The target is the UPF0201 protein HYG87_01205 from Methanobacterium.

Target sequence: MQCSLKVYTRVNPTEDPEKVKKAITNIFKPGEMEIGSSNITLHAGIDSLLKLKEDLEQRKIRSCARSVMKVQGNKISFMLSKQAALVDVVNLLESDSPLGELEVEITTSDVEGLLNWLAPDIEDDY

Starting minibinder sequence: SDPRIDAYLEILRPYLSDEGVDMIYRELAEAFERKPELRERFFRRFRELMQRGAPADEFYDLYLRALAAAAQ

Predicted starting complex, target first:
């Protein structure tokens, strides 16, 4: 299974860019970082989703993740709390946060296959 | 310096640069001088957030709201 992962976040003028990088890499690694003056973007592939997959299972939040993840065409998108990610915690957001969020976008030709791999709906036992 | 602002900034320090901490300190101190009524409102809300164990995100919101209130 293949995908293109993009993780984008703004860097507030008050923030430490190295801590913002750590928030991303705590959840998503390895990847290529593009560091701008006011934002950071990670570009990666499927291997960088393995940590997220494990964290969703461990916290038993896969059904919650499925409910907040948005699918549009060949893209899956969602947001994570940046401050939670800094302390290695996956916290899915439904709305903007004051300190900012990690905006996650996954592009794949097999959206349903990726969703079932990343966050299987274990309560659906057909 | 105002030790209550210092206590507040310790909540945010894990996320901020040294320059960011200084920036927030100066902006809050200026806001409280311009509108003294904001000072006690700010620290009442700070105490409420502490009692609830709120995440850092809500403390950052408190700073943004204080700046907005001072600009009105």
């Amino acid at each position: 299974m293949q995908c293109s992962l993009k993780v984008y976040t703004r860097v507030n003028p008050t923030e430490d860019p190295e801590k913002v990088k750590k928030a991303i890499t705590n959840i998503f690694k390895p990847g290529e970082m593009e560091i701008g003056s006011s934002n950071i973007t990670l570009h990666a592939g499927i291997d960088s989703l393995l940590k997220l997959k494990e964290d969703l299972e461990q916290r038993k939040i896969r059904s919650c993740a499925r409910s907040v993840m948005k699918v549009q065409g060949n893209k899956i998108s969602f947001m994570l709390s940046k401050q939670a990610a800094l302390v290695d915690v996956v916290n899915l957001l439904e709305s903007d946060s004051p300190l900012g969020e990690l905006e996650v976008e996954i592009t794949t030709s097999d959206v349903e296959g990726l969703l079932n791999w990343l966050a299987p709906d274990i309560e659906d036992d057909y | 310096s105002d030790p209550r602002i210092d206590a507040y900034l310790e909540i945010l320090r894990p996320y901020l640069s040294d320059e960011g901490v200084d920036m927030i300190y100066r902006e809050l101190a200026e806001a409280f001088e311009r509108k003294p009524e904001l000072r006690e409102r700010f620290f009442r809300r700070f105490r409420e957030l502490m009692q609830r164990g709120a995440p850092a995100d809500e403390f950052y919101d408190l700073y943004l709201r204080a700046l907005a209130a001072a600009a009105q």

All structures and binding outcomes here are computed predictions, and none has been measured.

## Candidate 1

Y8F/Y15W/A56F is expected to enhance affinity and becomes the running best. On the binder's first helix, Y15 lay against target Q83, L86 and L99. The larger W15 keeps Q83 and L86, reaches target K19, V20, A23 and K82, and hydrogen bonds to target E15. On binder helix 4, F56 covers target Q83 and L99, where alanine made no lasting contact. Binder position 8 stays out of the interface. The added aromatic surface probably explains the gain, though the substitutions arrive together.

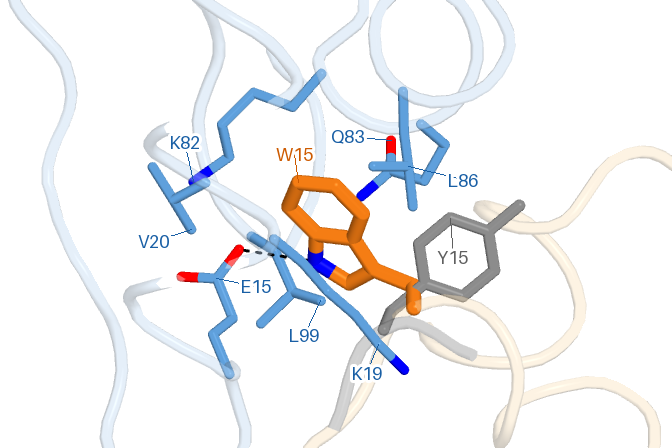
Y15W beside target E15, K19, V20, K82, Q83, L86 and L99, with the old side chain gray, the new one orange and target residues blue. Here and below, any dashes link polar atoms that lie close in one sampled model; the description keeps to bonds found in a majority of the models.

## Candidate 2

W15F/F56A/D61E ranks worse than the running best. Binder F15 falls back to the patch tyrosine occupied, target Q83, L86 and L99, and has no ring NH to offer target E15. Binder A56 makes a backbone hydrogen bond to target Q83 but no longer covers L99. Binder E61 rests on target P98 as aspartate did, so the shrinking aromatic contacts are the likelier cause.

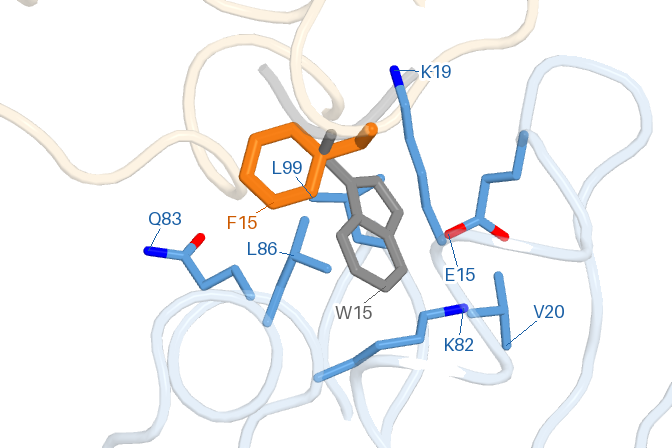
W15F among target E15, K19, V20, K82, Q83, L86 and L99.

## Candidate 3

With W15Y/F56A/D57S, the design is a far poorer predicted binder. No reliable complex emerges, so only the old contacts can guide us. Both aromatic gains are undone, and binder helix 4 loses D57, which hydrogen bonds to target S97 and sits against P98. Serine may be too short to take over that job.

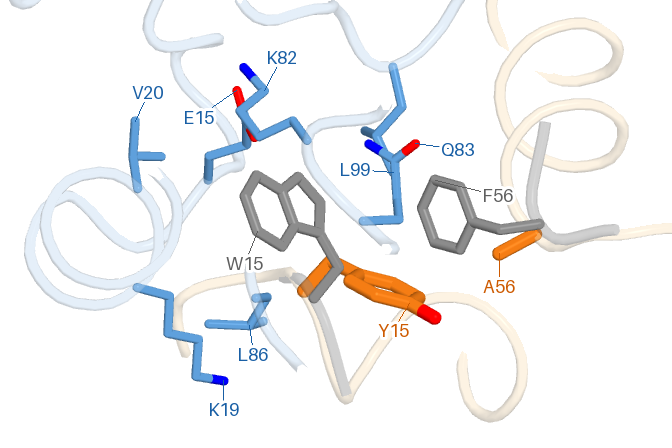
W15Y and F56A with target E15, K19, V20, K82, Q83, L86 and L99.

## Candidate 4

L16D/M23I/Y60L is expected to reduce affinity sharply, and the binder's placement becomes uncertain. Binder L16, in the loop after helix 1, lay against target T14, while binder Y60 hydrogen bonded to T14 and covered target P98 and L99. Leucine cannot make that bond, and aspartate at 16 brings negative charge near the target's acidic E15 and D16. Either could matter more than replacing binder M23, which only grazed the target.

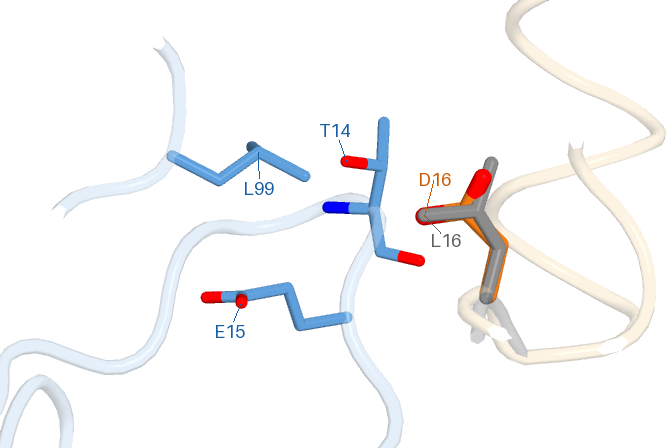
L16D, overlaid on the earlier design's pose, near target T14, E15 and L99.

## Candidate 5

A29Q/P55D/D61N ranks better and is the new running best. The contacts do not explain why: binder positions 29 and 55 have no stable contact before or after, and binder N61 leans on target P98 just as D61 did. An effect on the binder's own fold is possible, since aspartate often stabilizes the start of a helix and D55 directly precedes helix 4.

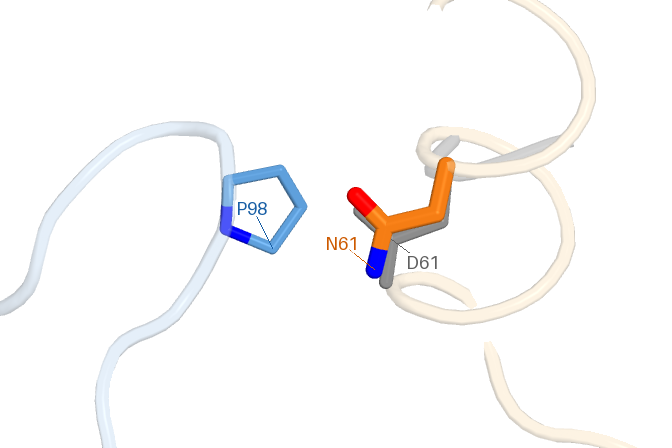
D61N next to target P98.

## Candidate 6

W15R/D57S/Y60D ranks far worse than the running best. The model finds no convincing way to dock it. Binder W15 loses the broad ring that spanned target V20, A23 and L86, and arginine puts a positive charge where target K19 and K82 are close by. The binder side chains that bonded to target S97 and T14 are also replaced, so the damage cannot be pinned on one site.

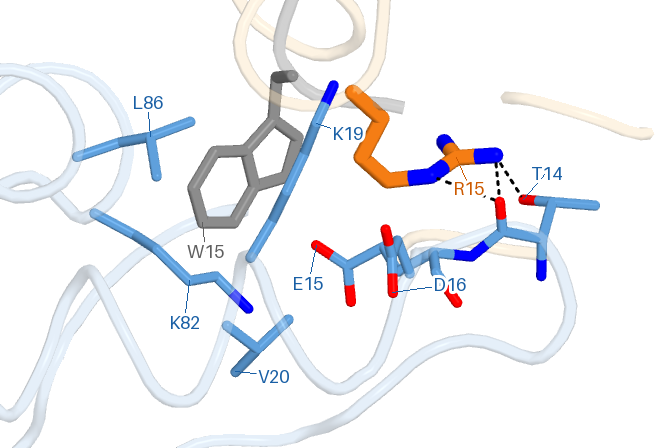
W15R with target T14, E15, D16, K19, V20, K82 and L86.

## Candidate 7

A large drop in predicted affinity follows D55S/F56P/N61A. The complex is too uncertain to read new contacts from. Proline cannot match the reach of binder F56 across target Q83 and L99, and alanine offers target P98 less surface than binder N61 did. Replacing binder D55 removes no steady contact, though it might alter how helix 4 begins.

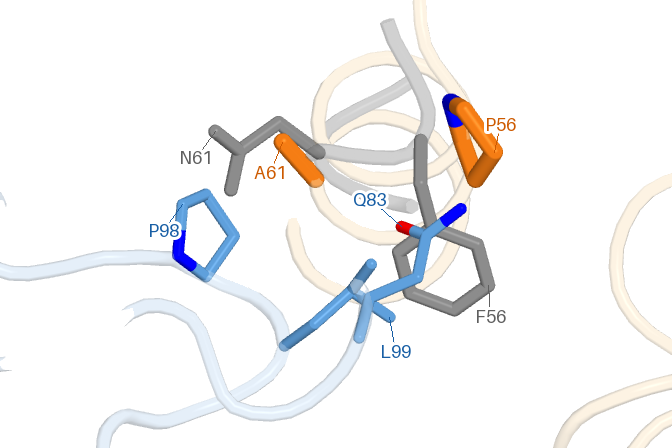
F56P and N61A facing target Q83, P98 and L99.

## Candidate 8

I24K/Y60H/N61H makes a much poorer predicted binder, with no dependable binding geometry. On binder helix 2, I24 gave target T14 a nonpolar neighbor, a role that charged lysine probably fills badly. Histidine at binder position 60 keeps a ring but is shorter than tyrosine, and may not both cover target P98 and reach T14. The other P98 contact, binder N61, changes at the same time.

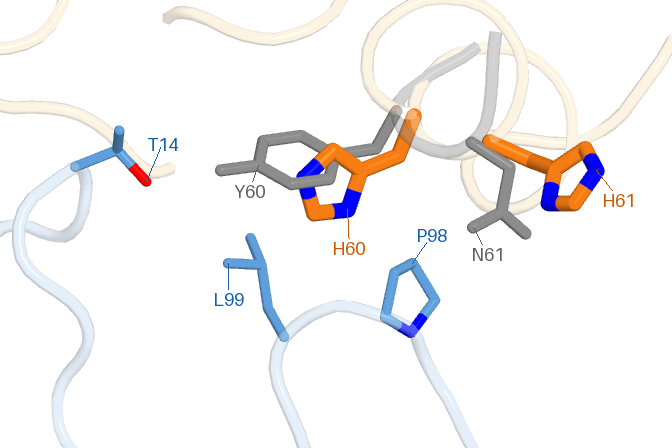
Y60H and N61H, superimposed on the earlier design's pose, with target T14, P98 and L99.

## Candidate 9

R13H/P14Y/L64V is expected to reduce affinity. Binder positions 13 and 14, near the end of helix 1, still hydrogen bond to target K19 through their backbones, and Y14 adds contact with target Q83 and L86. Binder V64 loses the light touch leucine had on target P98. That small loss is not an obvious explanation, and the cost may lie within the binder itself.

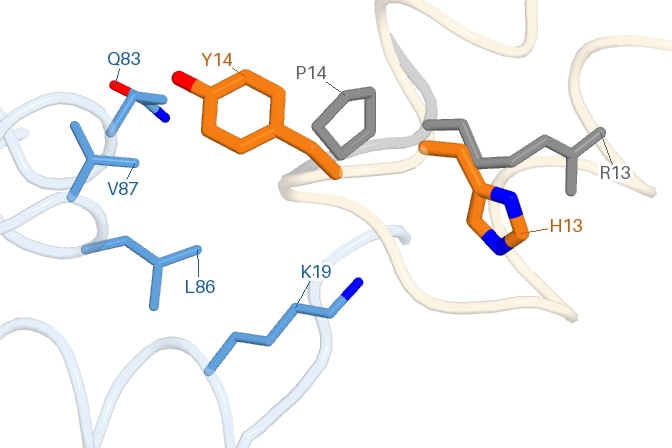
P14Y and R13H near target K19, Q83, L86 and V87.

## Candidate 10

W15Y/F56A/L62A ranks far below the running best and yields no trustworthy pose. Binder L62 had no regular target contact, though shrinking it could loosen the fold. The other two substitutions give up the tryptophan's wide footprint and the phenylalanine's cover of target Q83 and L99. The starting design docked with Y15 and A56, however, so those reversions may not be the whole story.

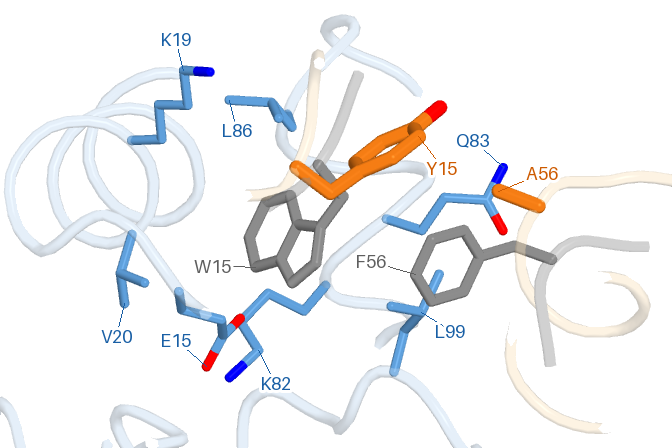
W15Y and F56A beside target E15, K19, V20, K82, Q83, L86 and L99.

## Candidate 11

L16T/S17N/N61W is expected to reduce affinity greatly. Binder S17 held the backbone of target T14 through both its own backbone and its hydroxyl, and N17 keeps neither bond. Binder T16 gains a hydrogen bond to that backbone but gives up leucine's packing against T14. Binder W61, for all its bulk, still touches only target P98. The loop probably fits best with a nonpolar residue followed by a small polar one.

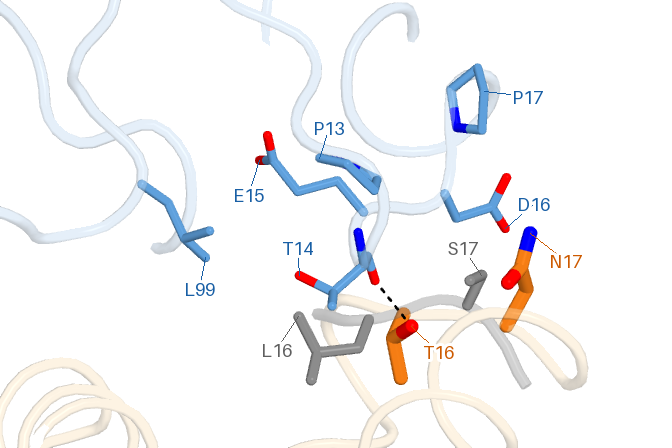
L16T and S17N along target P13, T14, E15, D16, P17 and L99.

## Candidate 12

The pair P14L/Y60M ranks much worse, and the binder no longer settles into a clear position. Methionine is greasy enough for target P98 and L99 but lacks the tyrosine hydroxyl that bonded to target T14. Binder P14 contributed through its backbone, which leucine could also do in principle. Suspicion falls on losing binder Y60, although it is never replaced alone.

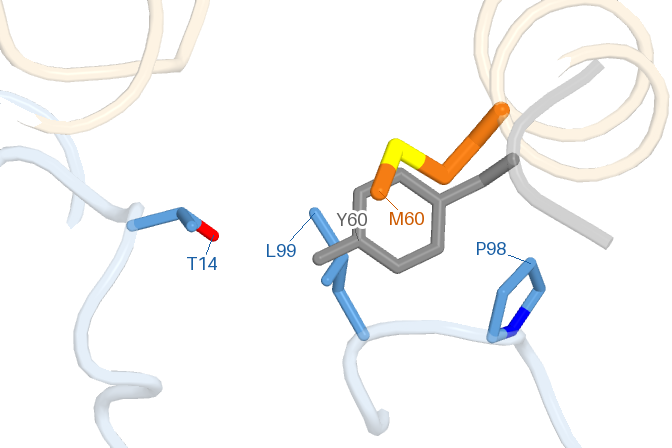
Y60M with target T14, P98 and L99.

## Candidate 13

Predicted affinity falls steeply with I24F/D57E. No well-defined complex is left to inspect. Glutamate keeps the charge of binder D57 but adds a carbon, which may spoil the hydrogen bond to target S97. Phenylalanine at binder position 24 may crowd target T14 or the binder's core. Even chemically mild substitutions can disturb a close fit.

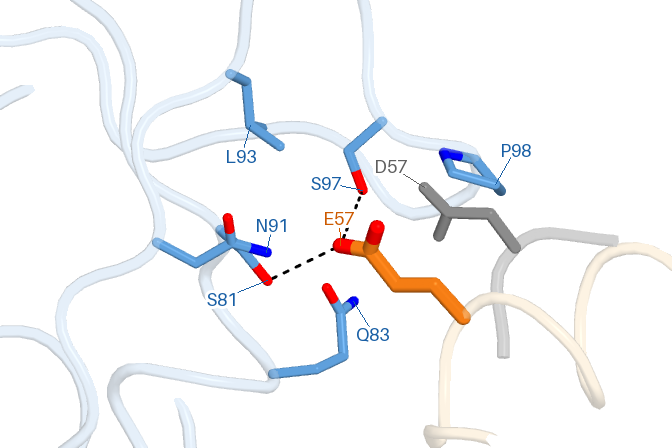
D57E near target S81, Q83, N91, L93, S97 and P98.

## Candidate 14

M23E/L64Y is a far poorer predicted binder than the running best, with an unresolved pose. Binder M23 now lies against target T14, and glutamate would trade that nonpolar contact for a charge beside an acidic loop. Binder L64 only brushed target P98, and a bulky tyrosine might not fit there. Both explanations are tentative.

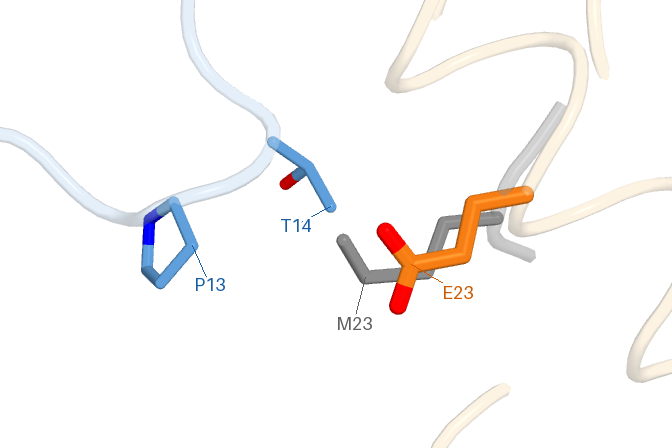
M23E beside target P13 and T14.

## Candidate 15

R13Y/P14V/S17T ranks far worse. Binder positions 13 and 14 keep their backbone bonds to target K19, and T17 keeps serine's bonds while touching more of the target loop. The losses appear elsewhere: binder L16 lets go of target K19, and binder I24 and Y60 lose their contacts with target T14. Threonine's extra methyl, or the altered helix end, may nudge the binder out of place.

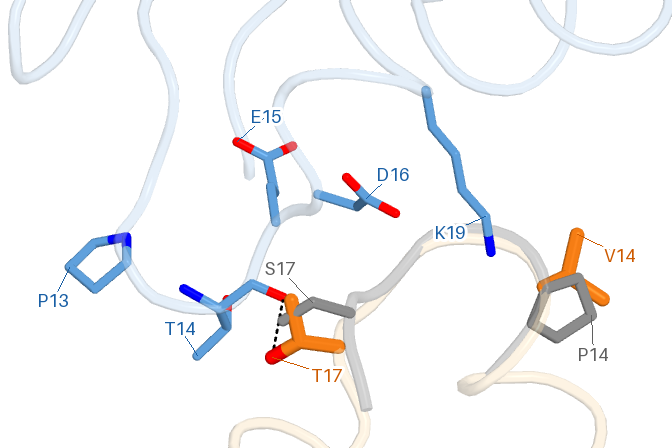
S17T and P14V with target P13, T14, E15, D16 and K19.

## Candidate 16

R4E/P14Y is a better predicted binder and takes over as the running best. Binder Y14 keeps the backbone hydrogen bond to target K19 and lays its ring against target Q83. Binder position 4 stays clear of the target, so the new ring contact is a plausible cause, though a charge effect from R4E cannot be excluded. P14Y also appeared in candidate 9, which suggests that R13H or L64V caused that setback.

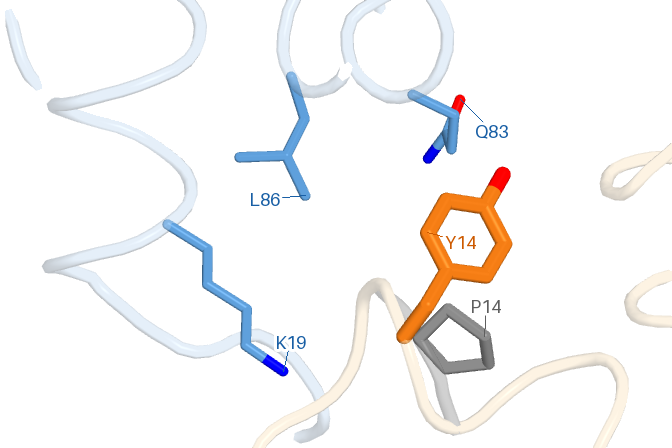
P14Y with target K19, Q83 and L86.

## What this target wants

The best design overall is candidate 16, carrying R4E/Y8F/P14Y/Y15W/A29Q/P55D/A56F/D61N. It ranks far better than the start, and its interface is predicted with confidence.

Final sequence: SDPEIDAFLEILRYWLSDEGVDMIYRELQEAFERKPELRERFFRRFRELMQRGADFDEFYNLYLRALAAAAQ

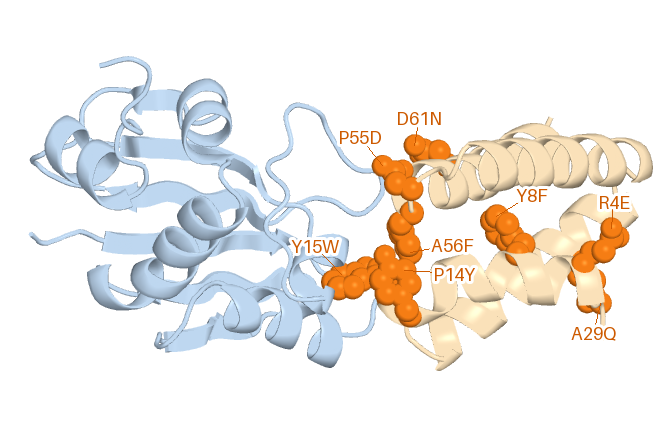
The whole final complex, with the target pale blue, the binder pale orange and side chains that differ from the start as orange spheres.

The predictions favor aromatic side chains against the target's helices. Tryptophan at binder position 15 has the widest reach, from target E15 and K19 across to L86, and F56 and Y14 add cover around target Q83. Backbone groups at binder positions 13, 14 and 16 hold target K19.

The target's loops seem to call for a precise fit. Around target T14, the predictions favor nonpolar binder residues at 16, 23 and 24 and a small, hydrogen-bonding serine at 17. Binder Y60 links T14 to target P98 and L99, while a short carboxylate at binder position 57 meets target S97, and N61 rests on P98.

Because substitutions always come in groups, these preferences are inferences. With that caution, the predictions argue against shrinking the binder's aromatics at 15 and 56, replacing Y60, changing the length of D57, enlarging S17, or putting charges in the nonpolar ring around target T14.